The target is a DUF2478 domain-containing protein from Chloroflexota, and the sequence here may be just one domain of it. The site combines nonpolar side chains from helices and strands with charged ones, several of them arginines. All structures and outcomes below are computed predictions, not experimental measurements.

Target sequence: MTYHLGHALPLYALTGPRGAGKTTFCRRLIDLARMAGRDVAGVISPAVVEQGARMGFDVEAIRTAERRIFGRAAPAAGLEIALGRWFFSPATLAWGNHILSTSCPCDALIVDEIGPLELLRGEGWTAALDILRAGDYRIALVVVRPELLDAAHATLPIARCFDVQSDHDKNQLLALFTG

Starting minibinder: MSEEERRRREREERREELKAELRDAIPILRDFVENPVSGPEAAEEVLEGVADVIFEVLDDDDDLFDDPEFARLFRQVLRLLLEVLRKIERERRR

Here is the predicted structure of the unmutated complex.
Amino acid sequence: MTYHLGHALPLYALTGPRGAGKTTFCRRLIDLARMAGRDVAGVISPAVVEQGARMGFDVEAIRTAERRIFGRAAPAAGLEIALGRWFFSPATLAWGNHILSTSCPCDALIVDEIGPLELLRGEGWTAALDILRAGDYRIALVVVRPELLDAAHATLPIARCFDVQSDHDKNQLLALFTG
Amino acid sequence: MSEEERRRREREERREELKAELRDAIPILRDFVENPVSGPEAAEEVLEGVADVIFEVLDDDDDLFDDPEFARLFRQVLRLLLEVLRKIERERRR
Repeated sequence: MTYHLGHALPLYALTGPRGAGKTTFCRRLIDLARMAGRDVAGVISPAVVEQGARMGFDVEAIRTAERRIFGRAAPAAGLEIALGRWFFSPATLAWGNHILSTSCPCDALIVDEIGPLELLRGEGWTAALDILRAGDYRIALVVVRPELLDAAHATLPIARCFDVQSDHDKNQLLALFTG
Repeated sequence: MSEEERRRREREERREELKAELRDAIPILRDFVENPVSGPEAAEEVLEGVADVIFEVLDDDDDLFDDPEFARLFRQVLRLLLEVLRKIERERRR
């Protein structure tokens, strides 16, 4: 309900290369913010790894821990949207956008991850773009690859970017999310 | 030639191909930024092609961005693409 009138939105980016632990760190943020009594909402995208190789990723709703298949390296029933080497579920995309659209108000909003589909084409997690801009949260974190930071700043009112490979930055985020 | 050496050559060749694509895109995107009478249908076709290259680059498992020239070209293309997209958006709301 409440917007941050006349102030920069408390919207931050978490960045780092693929495989640098961005999703793992988001889980730590969720756990510690909840221990501090915060209502945490949004989505995370855990990787599916088989025999050391990334075979896909899922979407997990933060409030409920419900997890669904989102993308895989091979086509299958229900995985018919091709983008690069991945095949995505339109049903899971719709579900994740519904989860996002009902996330606010909340104390902490986490969106893992925003990519070129969202930033360059205005597709994908479209509900995330809406709620991140609306500001009906005490704090928000969006996960973005380093190569897309310029596009993310052009698209979202990101106040500051934190690097998952920096212990200092991670400690600052932990303090923000639990304070 | 070893299999390891062959794989390395293929990765380097792919990287140089992507650099050439990025380099070729720069003058095209710059012209759209600077030319207010460019047709929107032609701009959308070029933008779609450049965006497809960007999606491919970001989906690649290789360490493309360890190459400073690649990183510079990618950043330049992305910045120009964003400017073209903003210009198209302004024309639609005019």

The binder's second and third helices face a patch that includes target L83, P116, L117, L120 and A151, bordered by target R18, R85, R121, R145 and E147. Each trial alters the best design so far and is compared with it.

Binder L78, in the third helix, rests against target L120 and A151. Will swapping L to V at position 78 let the binder engage the target more strongly? No, predicted binding is about as strong, so L78 stays. Valine loses those contacts and only grazes target E147. New salt bridges elsewhere, including binder R79 with target D150, may compensate.

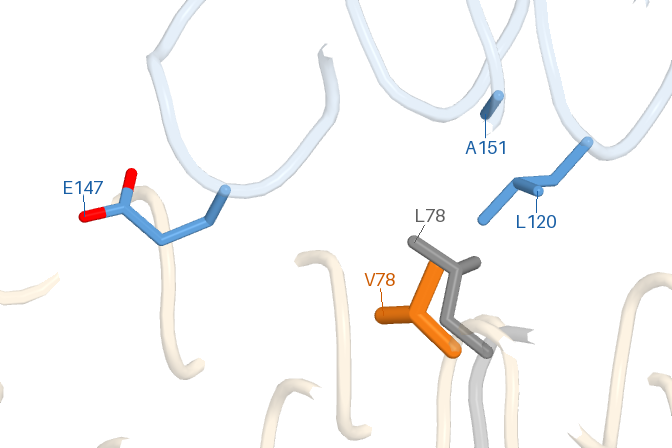
L to V at position 78 near target L120, E147 and A151, with the old side chain gray, the new one orange and the target's residues blue. The close-ups each come from a single predicted structure, whose polar contacts are dashed; the text goes by what most predictions agree on, which may be fewer bonds.

Binder R75, in the same helix, forms a salt bridge with target D150. Can we order R to V at position 75 without worrying about losing binding? No, predicted binding drops sharply, and R75 is kept. The variant has no reliable modelled placement on the target. Valine cannot pair with aspartate and is less suited to a helix, either of which could matter.

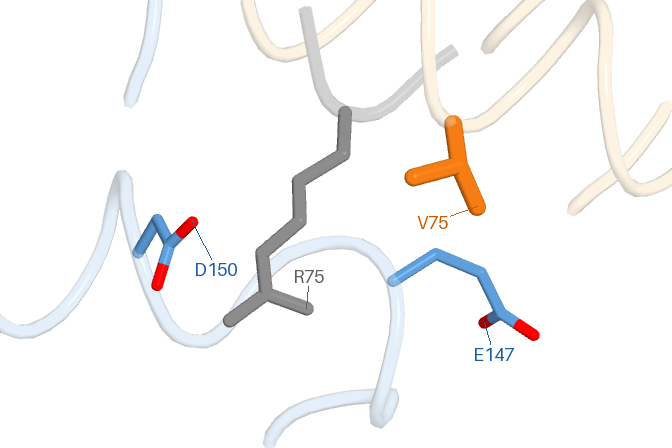
R to V at position 75, with target E147 and D150.

In the binder's second helix, D52 pairs with target R121, while F55 lies against target L83, P116, L117 and R121. Can D to E at position 52, with F to L at position 55, be regarded as beneficial? No, the pair is predicted to be detrimental and is dropped. E52 hardly reaches target R121, while L55 keeps the ring's partners. The lost salt bridge or the smaller side chain could be responsible.

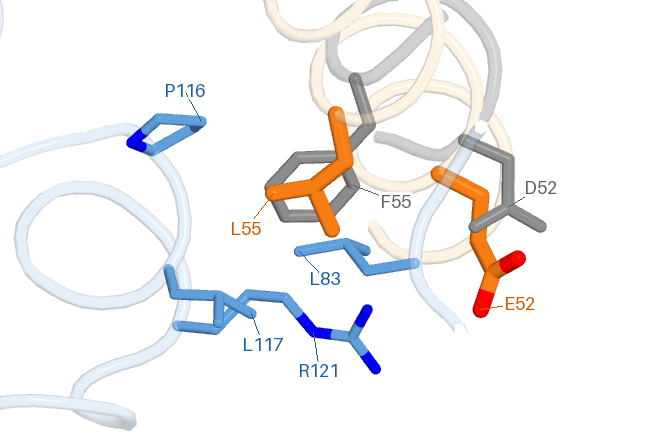
D to E at position 52 and F to L at position 55, with target L83, P116, L117 and R121.

Binder D59, at the end of the second helix, touches target R85 and hydrogen bonds to its backbone and to target W86. Would a variant with D to S at position 59 outcompete the best design so far? Plausibly not; the two look evenly matched in prediction, and D59 stays. S59 retains a hydrogen bond to target W86 through backbone, suggesting that the charge is dispensable here.

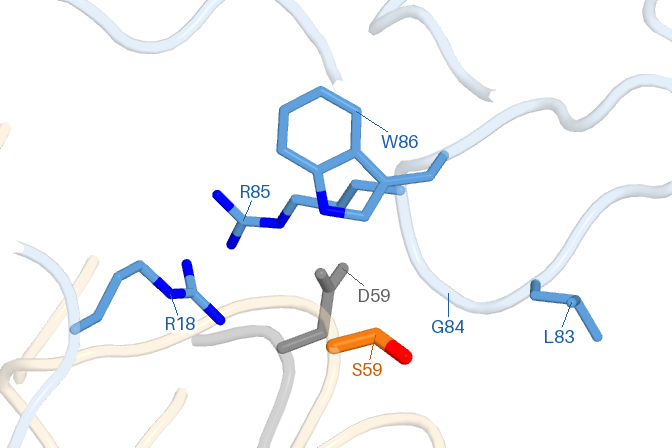
D to S at position 59, with target R85 and W86.

Binder L47, in the second helix, has no lasting contact with the target. Say we engineer L to Q at position 47: gain, loss or no real change in binding? A predicted gain, and Q47 is carried forward. Glutamine makes no lasting contact either. Elsewhere, binder D61 gains a salt bridge with target R54 while other contacts go. A polar side chain may suit an exposed spot, but the contacts do not explain the gain.

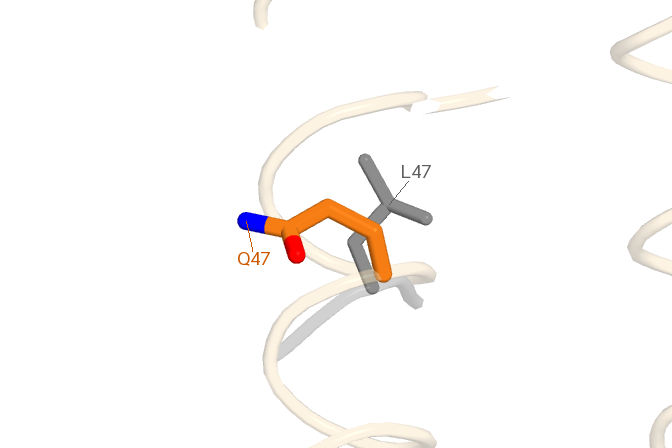
L to Q at position 47, with no target residue close enough to draw.

Binder L85, in the third helix, leans on target L120. Will L to F at position 85 let the binder engage more strongly? No, less strongly in the prediction, so L85 remains. The ring reaches target L120, R121 and G122, but binder F55 loses touch with target L117 and R121. The rigid bulk may disturb packing nearby.

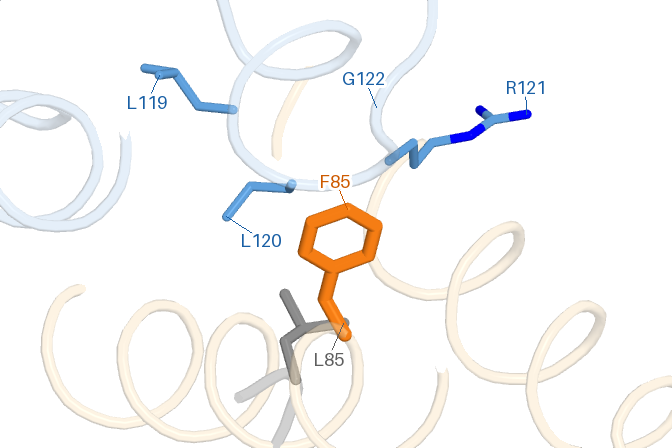
L to F at position 85, with target L120, R121 and G122.

Binder A51, in the second helix, only brushes target R121. Can we order A to I at position 51 without fear of losing binding? Yes, binding is predicted to improve, and I51 joins Q47 in the best design so far. Isoleucine settles against target L120 and R121, and binder L78 regains contact with target L120. The larger nonpolar side chain probably fills space that alanine leaves open.

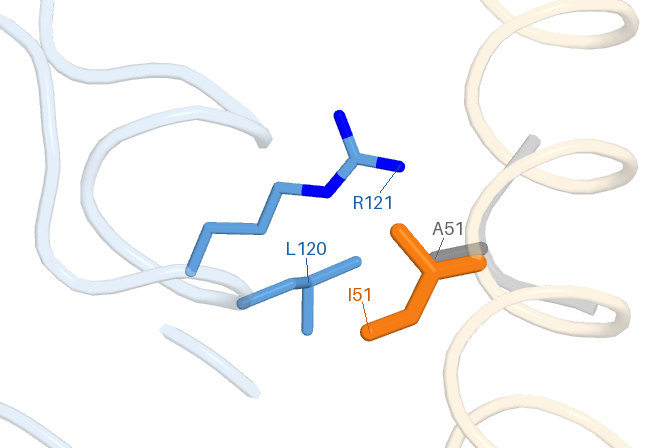
A to I at position 51, with target L120 and R121.

In this updated design, binder L78 sits against target L120 and A151. Is L to V at position 78 beneficial in this setting? No, it is predicted to be detrimental, and leucine stays. Valine only skims target E147 and A151, and binder D61 loses a salt bridge with target R85. The shorter side chain may cost more here because other contacts do not make up for it.

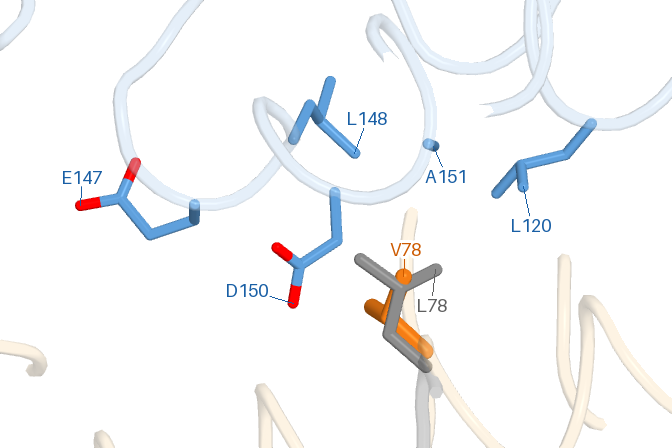
L to V at position 78, with target L120, E147 and A151.

Binder R9, in the first helix, makes no persistent target contact. Would a variant with R to E at position 9 outcompete the best design so far? Probably not; they are predicted to be evenly matched, and R9 stays. Glutamate also remains clear of the target, which likely explains why reversing the charge matters little.

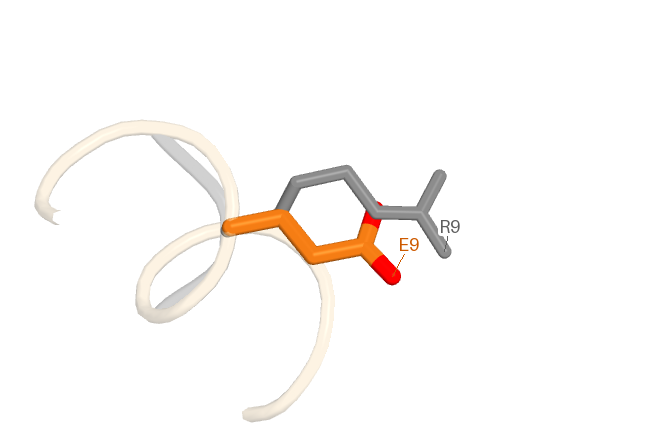
R to E at position 9, with no target residue within drawing range.

In the second helix, binder I54 touches target L120, and binder F55 covers target L83, P116, L117 and R121. Say we introduce I to V at position 54 and F to Y at position 55: gain, loss or no real change? A predicted loss, so neither is kept. V54 touches target P116 instead. Y55 hydrogen bonds to the backbone of target L117 but leaves target R121, as does binder D52. The new bond may not repay the lost contacts, though neither swap can be blamed alone.

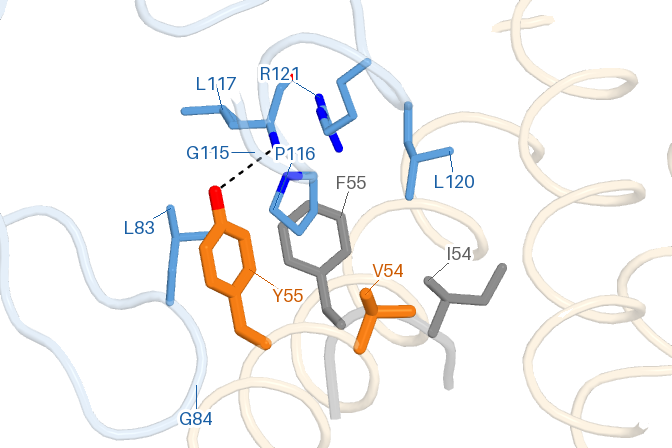
I to V at position 54 and F to Y at position 55, with target L83, P116, L117, L120 and R121.

Binder D60, in the loop after the second helix, grazes target R18, and binder L81, in the third helix, contacts target L120. Will D to S at position 60, with L to M at position 81, strengthen engagement? Yes, stronger binding is predicted, and both are carried forward. The new residues keep the same partners. Binder Q47 now meets target R121 and binder I51 reaches target P116, while salt bridges to target R121 disappear. Flexible methionine may let the helices resettle, but the credit belongs to the pair.

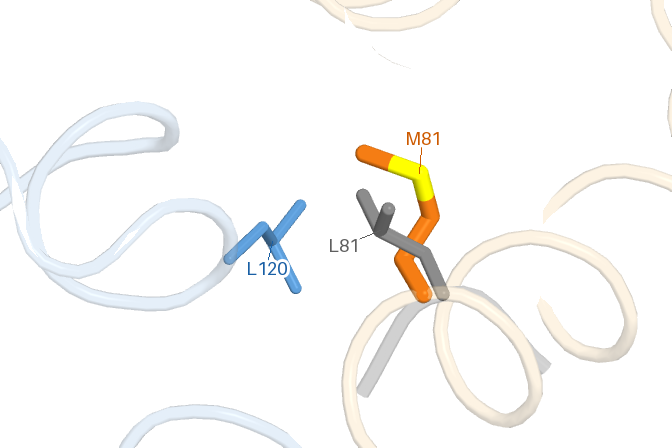
L to M at position 81 beside target L120, with the old binder overlaid on the new pose.

Binder L58, in the second helix, packs against target P116, R145 and E147, with backbone hydrogen bonds to target R18 and R145. Binder D59 bonds with target R18, R85 and W86. Can we safely order L to K at position 58 with D to E at position 59? No, predicted binding falls steeply, and both are rejected. K58 holds only target R145, and E59 only a backbone hydrogen bond to target R18. Since serine is tolerated at 59 in an earlier design, trading leucine for a positive charge near arginines is a likely culprit, though it is not tested alone.

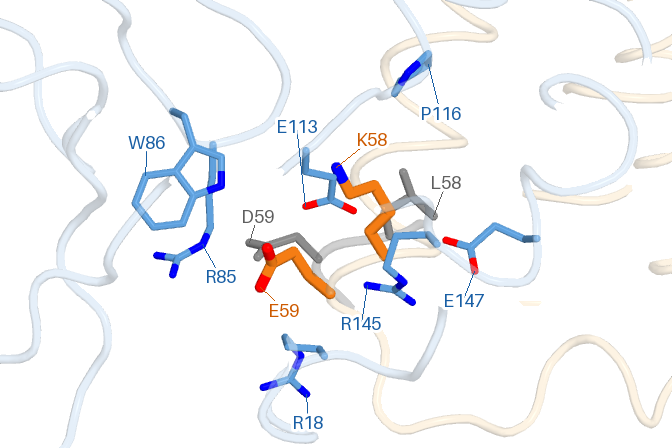
L to K at position 58 and D to E at position 59, with target R18, R85, W86, P116, R145 and E147.

Binder D62, in the loop, has no regular partner on the target, and binder L78 now touches target L120. Can D to N at position 62, with L to V at position 78, be regarded as beneficial? No, the pair is predicted to be inconsequential and is set aside. N62 touches target P17 and hydrogen bonds to the backbone of target R18, while V78 contacts target L120 and L148. Valine may fit this pose adequately, or the loop contacts may offset a cost.

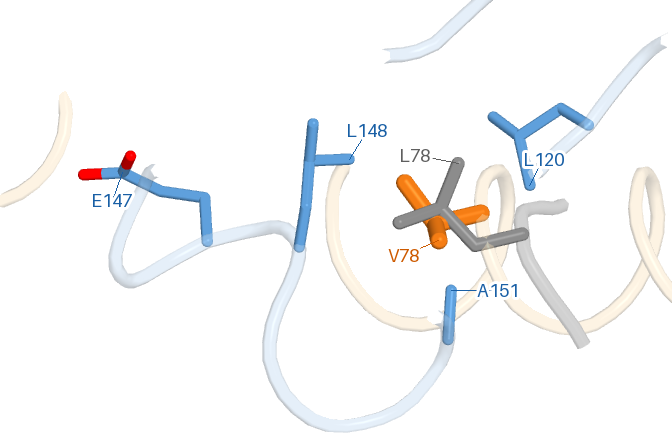
L to V at position 78, with target L120 and L148.

Binder I51 nestles against target P116, L120 and R121. Would a variant with I to Q at position 51 outcompete the best design so far? No, it is predicted to lose, so isoleucine stays. Glutamine hydrogen bonds to target R121 and the backbone of target L120, but the packing is gone. Together with the alanine comparison, this suggests that the position needs nonpolar bulk.

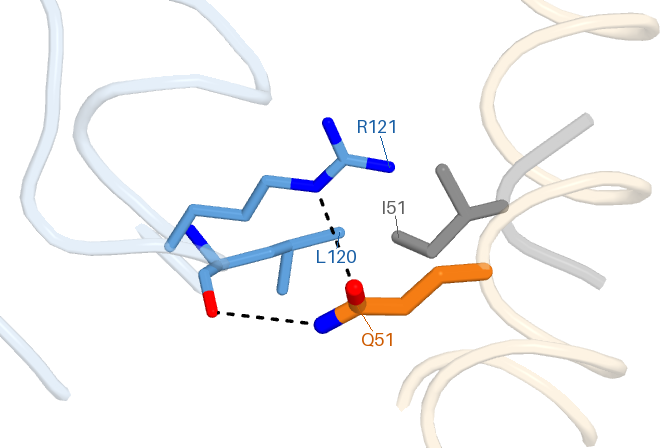
I to Q at position 51, with target L120 and R121 and the old binder overlaid on the new pose.

Binder R79, in the third helix, has no stable target contact. Say we make R to Q at position 79: gain, loss or no real change? No real change is predicted, and R79 stays. Glutamine finds no partner either, so the position probably contributes little in this pose.

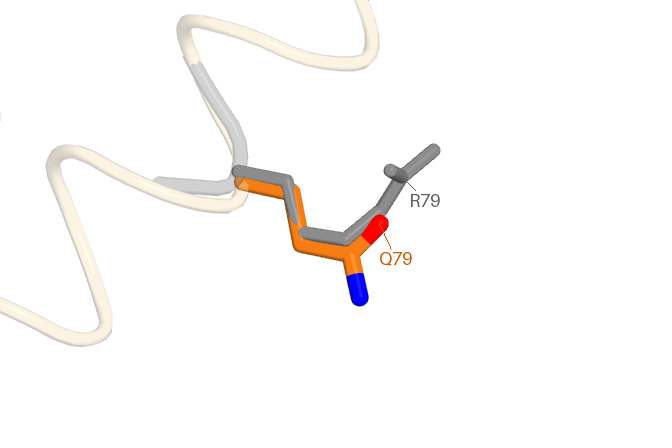
R to Q at position 79, with no target residue near enough to show.

Binder L85 now lies against target L120 and R121. Will L to K at position 85 let the binder engage more strongly? No, about as strongly in the prediction, so leucine is retained. Lysine keeps both contacts. Its flexible carbon chain can probably stand in for leucine in a way that the rigid phenylalanine ring cannot.

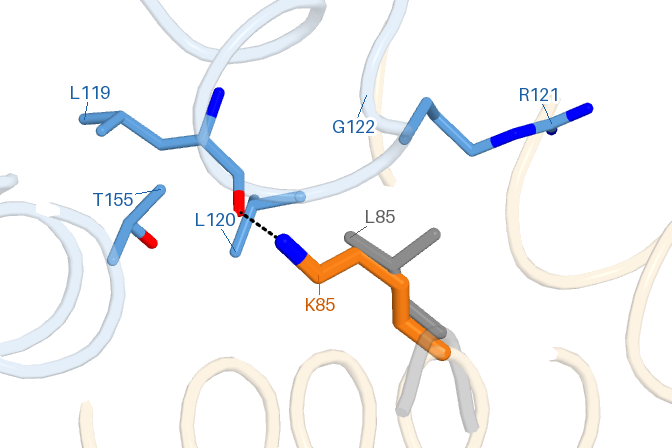
L to K at position 85, with target L120 and R121.

The best design overall carries L to Q at position 47, A to I at position 51, D to S at position 60 and L to M at position 81. It is predicted to bind far better than the start, and its interface is modelled with confidence.

Final sequence: MSEEERRRREREERREELKAELRDAIPILRDFVENPVSGPEAAEEVQEGVIDVIFEVLDSDDDLFDDPEFARLFRQVLRLMLEVLRKIERERRR

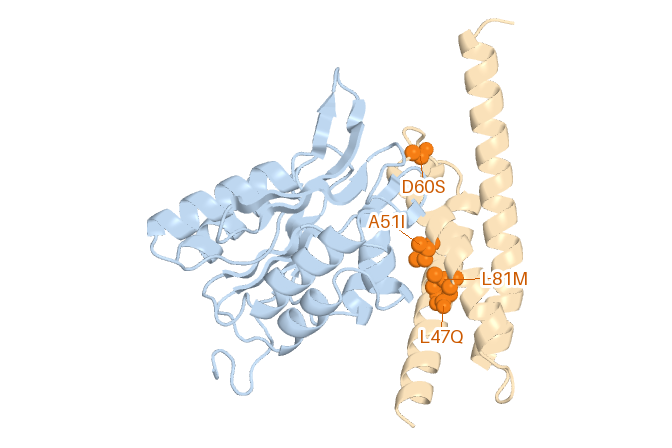
The whole final complex, with the target pale blue, the binder pale orange and the side chains that differ from the start as orange spheres.

For this target, the predictions favor nonpolar packing around its P116 and L120. On the binder's second helix, that means isoleucine at 51 over alanine or glutamine, with I54, F55 and L58 retained, although those three are only changed in paired swaps. On the third helix, binder L78, M81, L82 and L85 gather around target L120. Valine at 78 brings no predicted gain and can cost binding, while position 85 accepts leucine or lysine better than phenylalanine.

At the rim, the predictions favor glutamine over leucine at binder position 47, and S60 together with M81. Binder D59 and D61 pair with target R85 and R18, though 59 tolerates serine. Binder R75 is worth keeping, even though its salt bridge is not among the final contacts. Avoid valine at 75, the combination of K58 and E59, and giving up nonpolar packing at 51 for hydrogen bonds.